# Mutations in a minibinder against a bacterial cupin protein

Target, a bacterial cupin type-2 domain-containing protein: MAMRLCVVADGWGIISLADKLAQFQDHWNPRIVAHYNGNEVRLAKVQGDFTWHAHAETDELFLVLSGELGIEFRDGVRRLKPGELVVVPKGTEHRPFAEGECHILIMDREGEPNTGVNPSALTRESLETI

Starting binder, a 94-residue minibinder: VSERKLELLKNLIQIMRAAAKYAERSYGERARLYLTVVKLNAEDLAEKLSGSPRAVSVLNKIVEAVEGYTDKSIVPKLRELIDEAEEIYRELAQ

The predicted pose of the binder on its target:
């Protein structure tokens, strides 16, 4: 089987998040667009409710690019508008949701499942790099 | 019952299986995190499936088990509740 080279930039060029977001339409299926210090920069489109999960050993960053993201925690809901971010500390249970379609940038440790300690039908076995 | 709610219930069953396996090996902070995730999803689903009293009853039993057990003796109880949750899934998927 011939090895297929990935031509998606994994170097230090400029990445357009808008161009990357235009490449997919499905929800709750993050794409890897860059790597940074052992972390993955991921993009996702989201709408509806996700499942409760937690990342036992790593923090998780959410940044809203468009729309509004809600994140339910055990102590309440935090809502993010475009340009806002939150860092969810390791071991913190949370449940993201969005009433309308929301576009987010996520930063997770390289190889961390999108559902953390939650092995589920919503867990992607591997995330696509674009 | 919506396709999304069925997906969430299938997800809960998968978490419960993982929680049982992990707790059987070692009942520590990692196992308790899995069990907390089970409880939170069971509570969420009990609200979403409030139109099905049998589903709510099973989901409440799951919450009560996580709250009531403090060691790996929860594992046989989880396995029993997994069977009950699978039966609910089949009923709702009809």
């Amino acid at each position: 089987m011939a090895m297929r080279l990935c031509v998606v930039a994994d170097g230090w060029g400029i990445i357009s998040l808008a161009d990357k977001l235009a490449q997919f339409q499905d929800h709750w299926n993050p794409r890897i667009v860059a790597h940074y210090n052992g972390n993955e920069v991921r993009l996702a489109k989201v709408q509806g409710d996700f499942t409760w999960h937690a990342h036992a050993e790593t923090d998780e960053l959410f940044l809203v690019l468009s729309g509004e993201l809600g994140i339910e925690f055990r102590d309440g809901v935090r809502r993010l508008k475009p340009g806002e971010l939150v860092v969810v500390p390791k071991g913190t249970e949370h449940r993201p949701f969005a009433e309308g379609e929301c576009h987010i940038l996520i930063m997770d440790r390289e190889g961390e499942p999108n559902t953390g300690v939650n092995p589920s039908a919503l867990t992607r076995e591997s995330l696509e790099t674009i | 019952v919506s396709e999304r709610k069925l997906e969430l219930l299938k997800n809960l069953i998968q978490i419960m299986r993982a929680a049982a396996k992990y707790a059987e090996r070692s009942y520590g902070e990692r196992a308790r995190l899995y069990l907390t995730v089970v409880k939170l999803n069971a509570e969420d689903l009990a609200e979403k499936l409030s139109g099905s009293p049998r589903a709510v009853s099973v989901l409440n039993k799951i919450v009560e088990a996580v709250e009531g057990y403090t060691d790996k003796s929860i594992v046989p109880k989880l396995r029993e509740l997994i069977d009950e949750a699978e039966e609910i899934y089949r009923e709702l998927a009809q």

The site consisted mostly of target loops. Helix 2 of the binder lay along target residues D49 to E57 and also met target R74 and E93, while helix 1 reached target D49, T51 and the loop from N118 to A121. All structures and outcomes below were computed, and none was measured. Each mutant was made from, and compared with, the current lead, initially the starting binder.

## Q to R at position 14

Binder Q14, in helix 1, lay against target S120 and hydrogen-bonded to the backbone of target A121. The prediction was that arginine here would compromise binding. R14 only grazed target P119, S120 and A121, suggesting that the long, charged side chain gave up glutamine's contacts without finding a partner on this uncharged stretch.

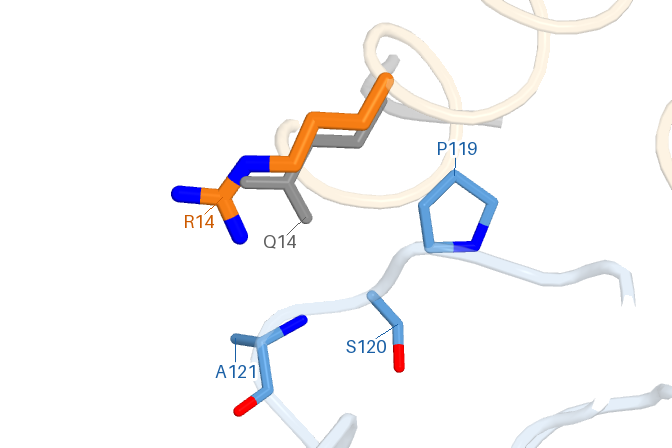
Q to R at position 14, with the old side chain in gray, the new one in orange and target P119, S120 and A121 in blue. In every panel, a dashed line is a polar contact in that particular model; some don't hold up in repeat predictions, and the text doesn't count them.

## I to A at position 15

Binder I15, in helix 1, rested on target N118. The alanine mutant lost predicted affinity. A15 scarcely reached target N118 and P119, binder N11 lost its hydrogen bonds to target T51 and S120, and binder K48 no longer packed against target D49. The bulk of isoleucine may have helped seat the helix.

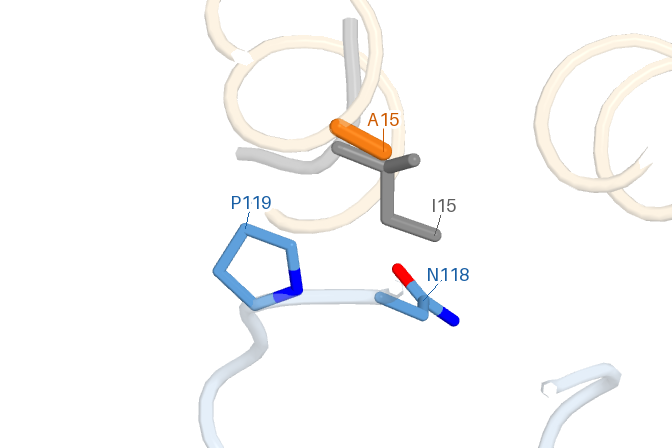
I to A at position 15, beside target N118 and P119.

## R to Q at position 4 and R to W at position 30

Binder R4, in helix 1, hydrogen-bonded to the backbone of target D49. Binder R30, in helix 2, touched target A56 and formed a salt bridge with target E57. With both mutations, predicted binding dropped sharply. The mutant could not be placed reliably on the target. Removing polar anchors at both ends of the interface was a plausible cause, although neither mutation was tested alone.

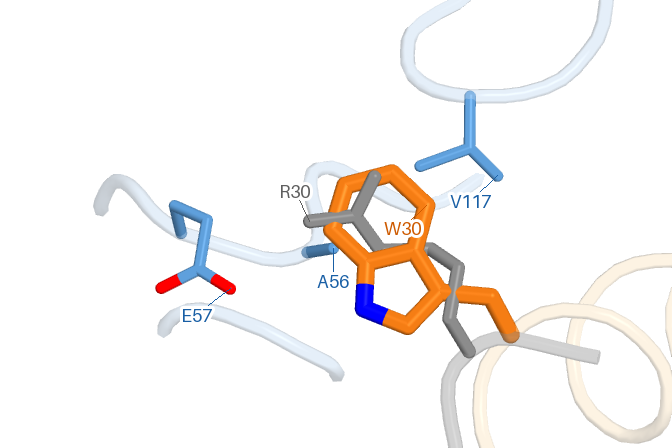
R to W at position 30, with target A56, E57 and V117.

## L to F at position 33 and N to H at position 41

In helix 2, binder L33 sat among target A54, A56, E93 and V117. Binder N41 lay against target W52 and hydrogen-bonded to its backbone and to target T51. This mutant was predicted to perform far worse than the current lead. No dependable binding geometry emerged, and either ring might have been too bulky for its position.

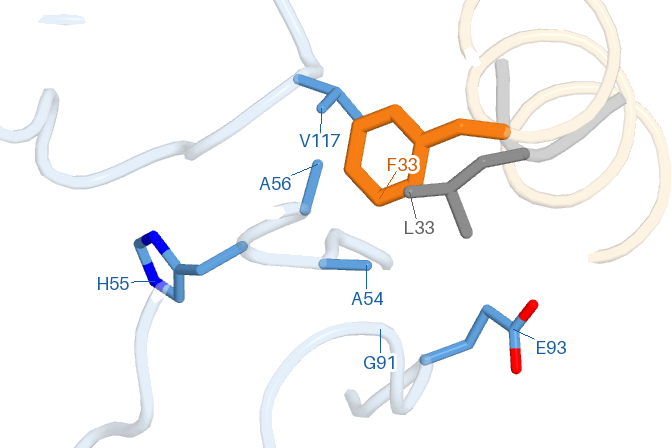
L to F at position 33, overlaid on the earlier design's pose, with target A54, H55, A56, G91, E93 and V117.

## Q to V at position 14

Valine replaced binder Q14, which contacted target S120 and the backbone of target A121. In a word, the predicted result was better. V14 only brushed target V117 and A121, and packing was lost between binder N11, I15 and L33 and target S120, N118 and V117, respectively. The contacts did not explain the gain, though a compact, nonpolar side chain may have suited this loop. This mutant became the current lead.

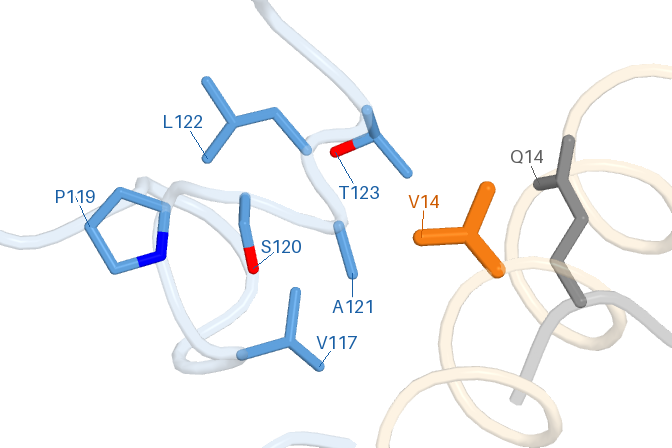
Q to V at position 14, near target V117 and P119 to T123.

## V to A at position 75

Binder V75, in helix 4, had no persistent contact with the target. Alanine here was expected to leave binding essentially unchanged. A75 likewise stayed clear of the target, which probably explained the result. The mutation was not retained.

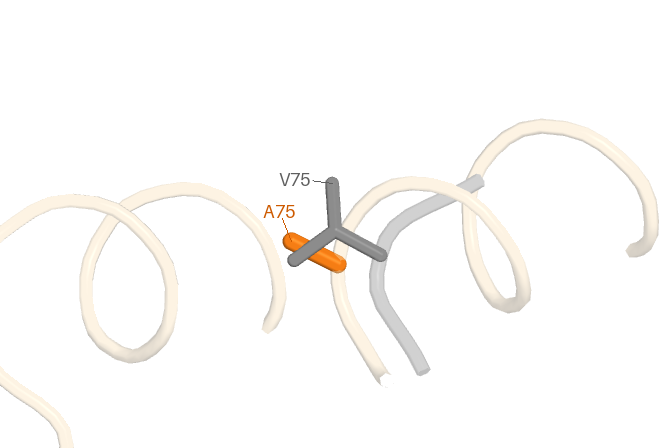
V to A at position 75, with no target residue near enough to be drawn.

## V to S at position 37 and L to H at position 40

In helix 2, binder V37 rested on target H53, and binder L40 on target W52, R74 and E93. The double mutant lost much of its predicted affinity. Both new residues hydrogen-bonded to target E93, H40 kept leucine's neighbors, and binder D44 gained a salt bridge to target R95. However, S37 no longer packed against target H53, nor binder L33 against target E93. The added polar bonds apparently did not repay the loss of hydrophobic packing.

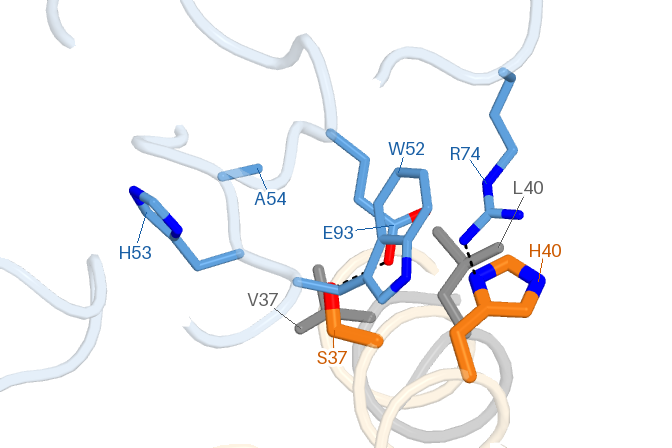
V to S at position 37 and L to H at position 40, with target W52, H53, A54, R74 and E93.

## N to S at position 11

In the current lead, binder N11 of helix 1 made only glancing contact with target T51. Given serine, predicted binding stayed about level. S11 settled against target L122, so one modest contact may have substituted for another. The current lead kept N11.

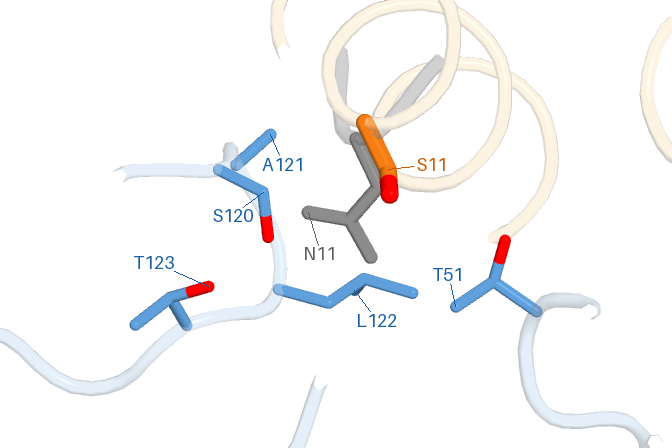
N to S at position 11, with target T51 and S120 to T123.

## I to S at position 15

Binder I15 now lightly touched target T51, W52 and V117. The serine mutant performed far worse than the current lead in the prediction. S15 met target N118, and binder N11, A18 and L33 gained contacts on the same loop. Meanwhile, binder L8 lost its packing and N41 its hydrogen bond with target T51, and binder R30 left target A56. As with alanine, removing hydrophobic bulk seemed to shift how the binder sat.

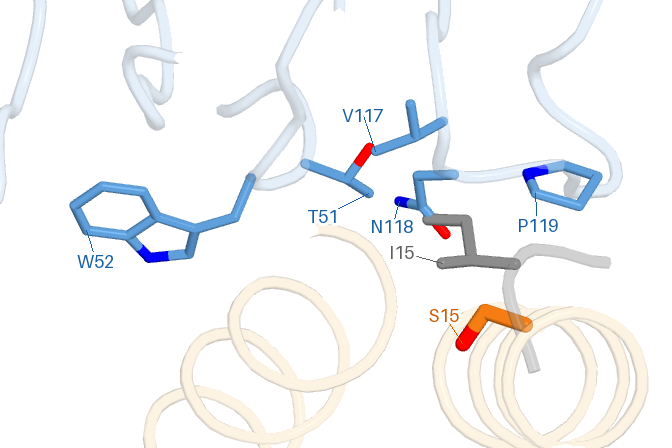
I to S at position 15, with target T51, W52, V117, N118 and P119.

## A to R at position 18

Arginine replaced binder A18, a helix 1 residue that just reached target V117. In short, the computed outcome was far worse. R18 lay against target P119, and binder N11 and I15 gained packing with target S120 and N118, but binder L8 lost target T51. Accommodating the large side chain may have tilted helix 1.

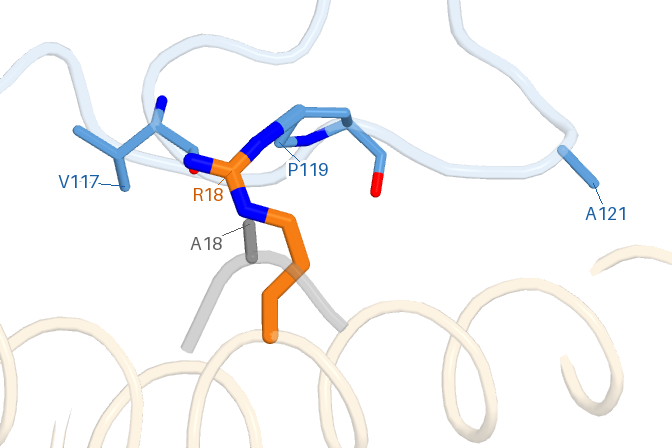
A to R at position 18, with target V117, P119 and A121.

## T to M at position 36 and L to H at position 40

Binder T36 and L40, a turn apart in helix 2, both contacted target R74 and E93, and L40 also met target W52. Together, these mutations were predicted to compromise binding severely. The mutant's placement was too uncertain to assign contacts. Both mutants carrying H40 had fared badly, which cast suspicion on a polar ring there without isolating it.

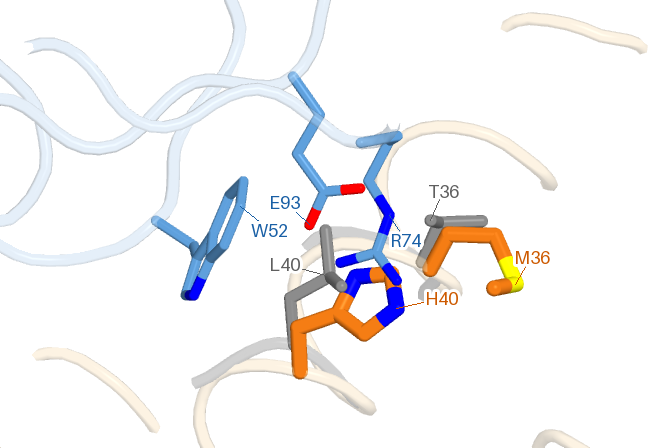
T to M at position 36 and L to H at position 40, with target W52, R74 and E93.

## Y to H at position 34

Binder Y34, in helix 2, leaned on target V117. The histidine mutant lost modelled affinity. H34 kept that contact and added packing and a hydrogen bond with target N118, so the contacts did not account for the loss. The larger tyrosine ring may have filled the space better.

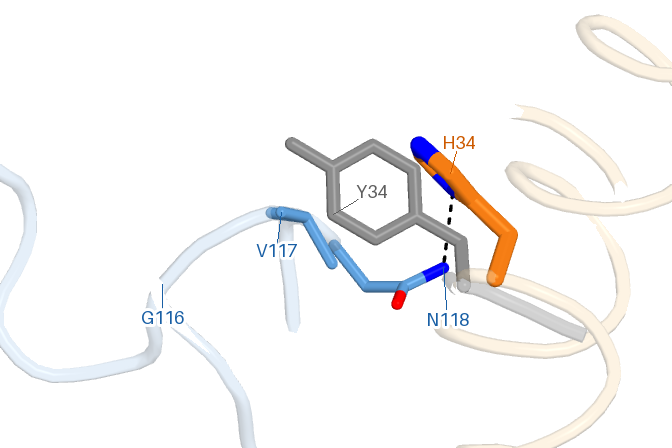
Y to H at position 34, with target G116, V117 and N118.

## N to S at position 41

Binder N41 hydrogen-bonded to target T51 and the backbone of target W52, against which it also packed. With serine, predicted binding fell steeply. No reliable arrangement of the complex was found. Serine was probably too short to reproduce the bonds of the asparagine amide.

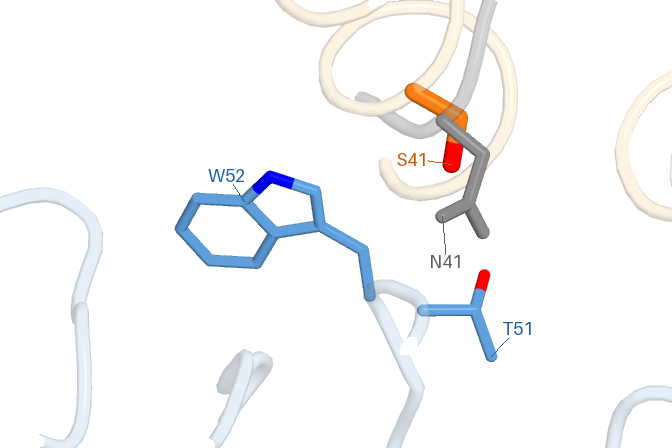
N to S at position 41, with target T51 and W52.

## L to F at position 8 and T to M at position 36

Binder L8, in helix 1, touched target T51, and binder T36 lay against target R74 and E93. This mutant was predicted to perform better than the current lead. F8 spread across target D49, F50, T51 and L122, while M36 kept threonine's partners. An aromatic ring bridging two target loops offered a plausible explanation, but the two contributions were not separated. The mutant became the current lead, carrying both mutations alongside V14.

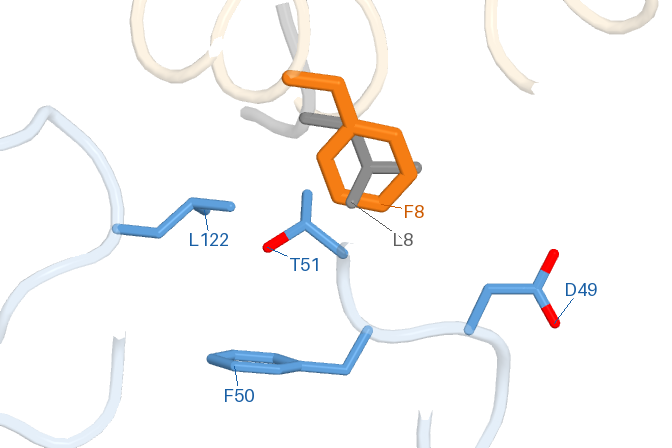
L to F at position 8, with target D49, F50, T51 and L122.

## F to K at position 8 and N to I at position 41

Binder F8 covered target D49, F50, T51 and L122, and binder N41 held target W52 through packing and a backbone hydrogen bond. Put briefly, the prediction for the pair was far worse. The binder had no trustworthy placement. Lysine lacks a flat nonpolar face and the isoleucine side chain cannot hydrogen-bond, so either could have been responsible.

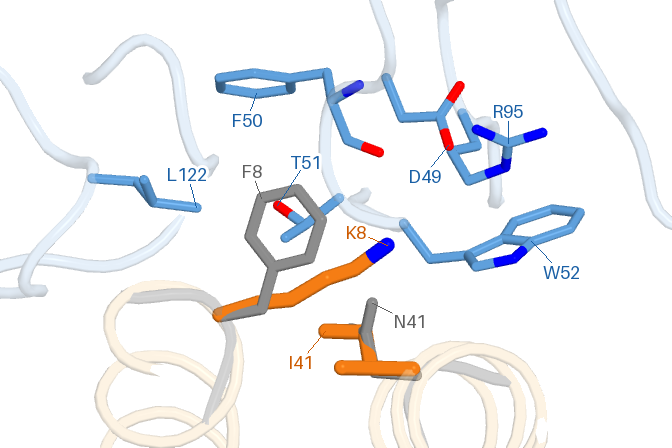
F to K at position 8 and N to I at position 41, overlaid on the earlier design's pose, with target D49 to W52, R95 and L122.

## V to S at position 37

Binder V37, which rested on target H53, was this time mutated alone. Serine was expected to weaken binding greatly. S37 hydrogen-bonded to target E93 instead, while binder L33 lost target E93 and binder N11 lost target L122. The position appeared to need nonpolar packing more than a hydrogen bond.

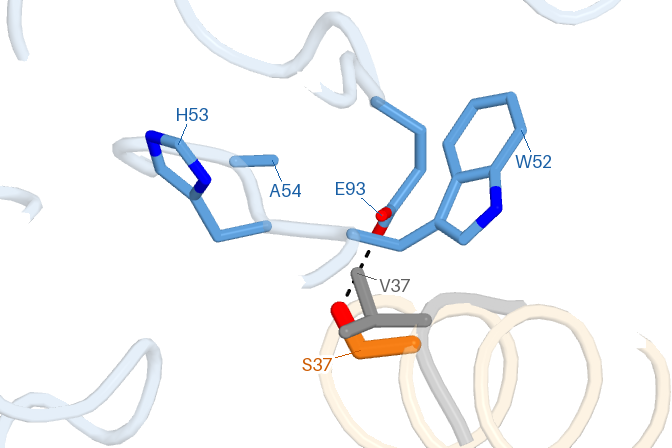
V to S at position 37, with target W52, H53, A54 and E93.

## F to R at position 8

Arginine replaced the binder F8 ring that spanned target D49, F50, T51 and L122. The mutant suffered a large loss of predicted affinity. Its position on the target could not be resolved. Despite the nearby acidic target D49, this patch seemed to prefer a hydrophobic side chain to a flexible, positively charged one.

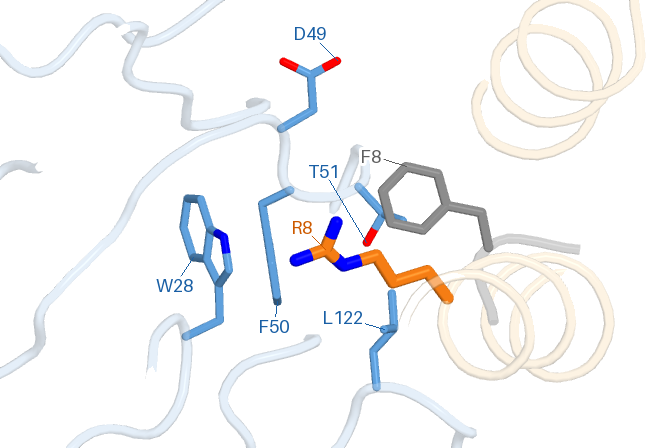
F to R at position 8, overlaid on the earlier design's pose, with target W28, D49, F50, T51 and L122.

## F to L at position 8 and V to Q at position 14

These mutations restored two starting residues while keeping binder M36. Binder F8 contacted target D49 to T51 and L122, and binder V14 now lay against target P119 and S120. Given both reversions, predicted binding dropped markedly. L8 only skimmed target T51 and L122, as did Q14 with target P119 to A121. Binder R4 gained contact with target L122, and binder N11 and I15 with target N118, but binder K10 and K48 lost packing with target A121 and D49. M36 thus seemed insufficient without the F8 and V14 pair.

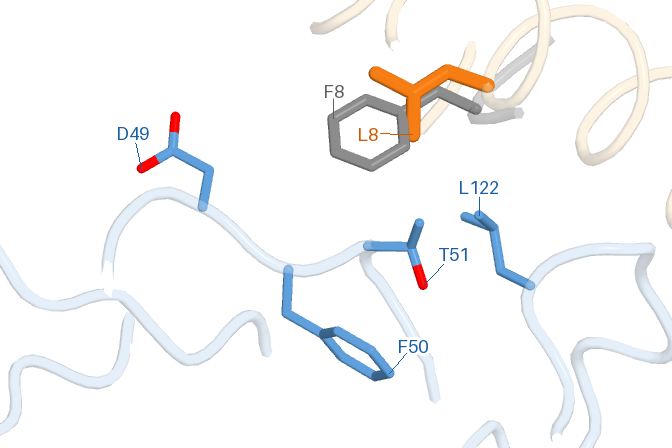
F to L at position 8, with target D49, F50, T51 and L122.

## Y to M at position 34

Binder Y34 still rested on target V117. The methionine mutant was computed to perform worse than the current lead. M34 touched target V117 and N118, but binder V14 lost target P119 and binder R30 lost its salt bridge to target E57. Together with the histidine result, this suggested that tyrosine's large ring helped position the binder.

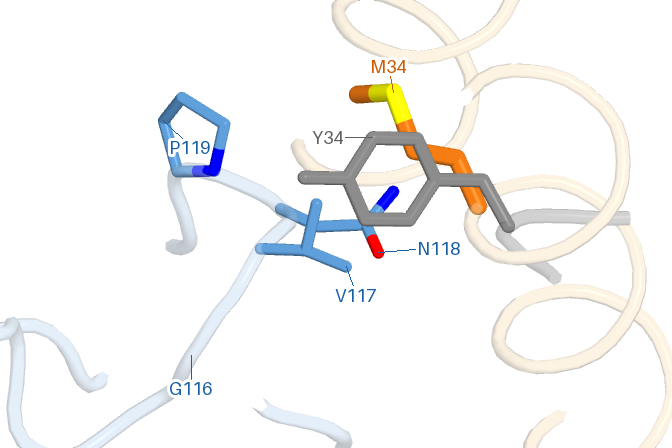
Y to M at position 34, with target G116, V117, N118 and P119.

## The final design and the target's preferences

The best design overall: VSERKLEFLKNLIVIMRAAAKYAERSYGERARLYLMVVKLNAEDLAEKLSGSPRAVSVLNKIVEAVEGYTDKSIVPKLRELIDEAEEIYRELAQ

It carried L to F at position 8, Q to V at position 14 and T to M at position 36. It was predicted to bind far better than the starting binder, with a confidently modelled interface.

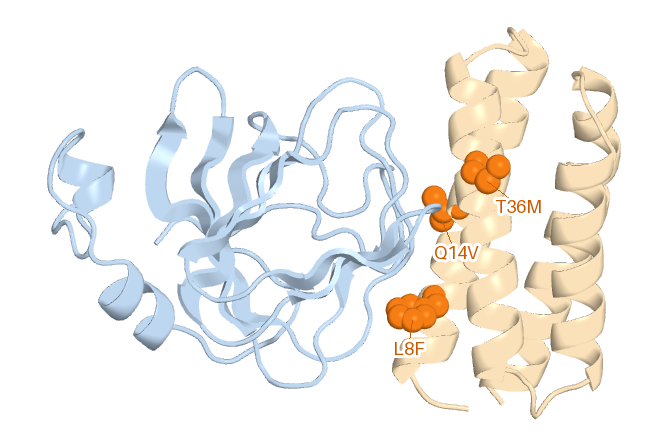
The whole final complex, with the target in pale blue, the binder in pale orange and side chains that differ from the start as orange spheres.

On binder helix 2, the predictions favored a nonpolar face beside a well-placed amide: L33 against target A54 and A56, V37 on target H53, M36 and L40 against target R74 and E93, and N41 bonded to the backbone of target W52. Single mutations supported V37 and N41, as well as Y34 on target V117. Evidence for binder L33, M36 and L40, and for the flanking R4 and R30 that engaged target D49 and E57, came only from paired mutations.

On binder helix 1, they favored an aromatic ring at position 8 between target F50 and L122, a compact valine at 14 beside target P119 and S120, hydrophobic bulk at 15 and a small residue at 18. Positions 11 and 75 each tolerated a smaller side chain. The predictions argued against arginine at positions 8, 14 or 18, against shortening I15 or N41, and against trading nonpolar packing for extra hydrogen bonds.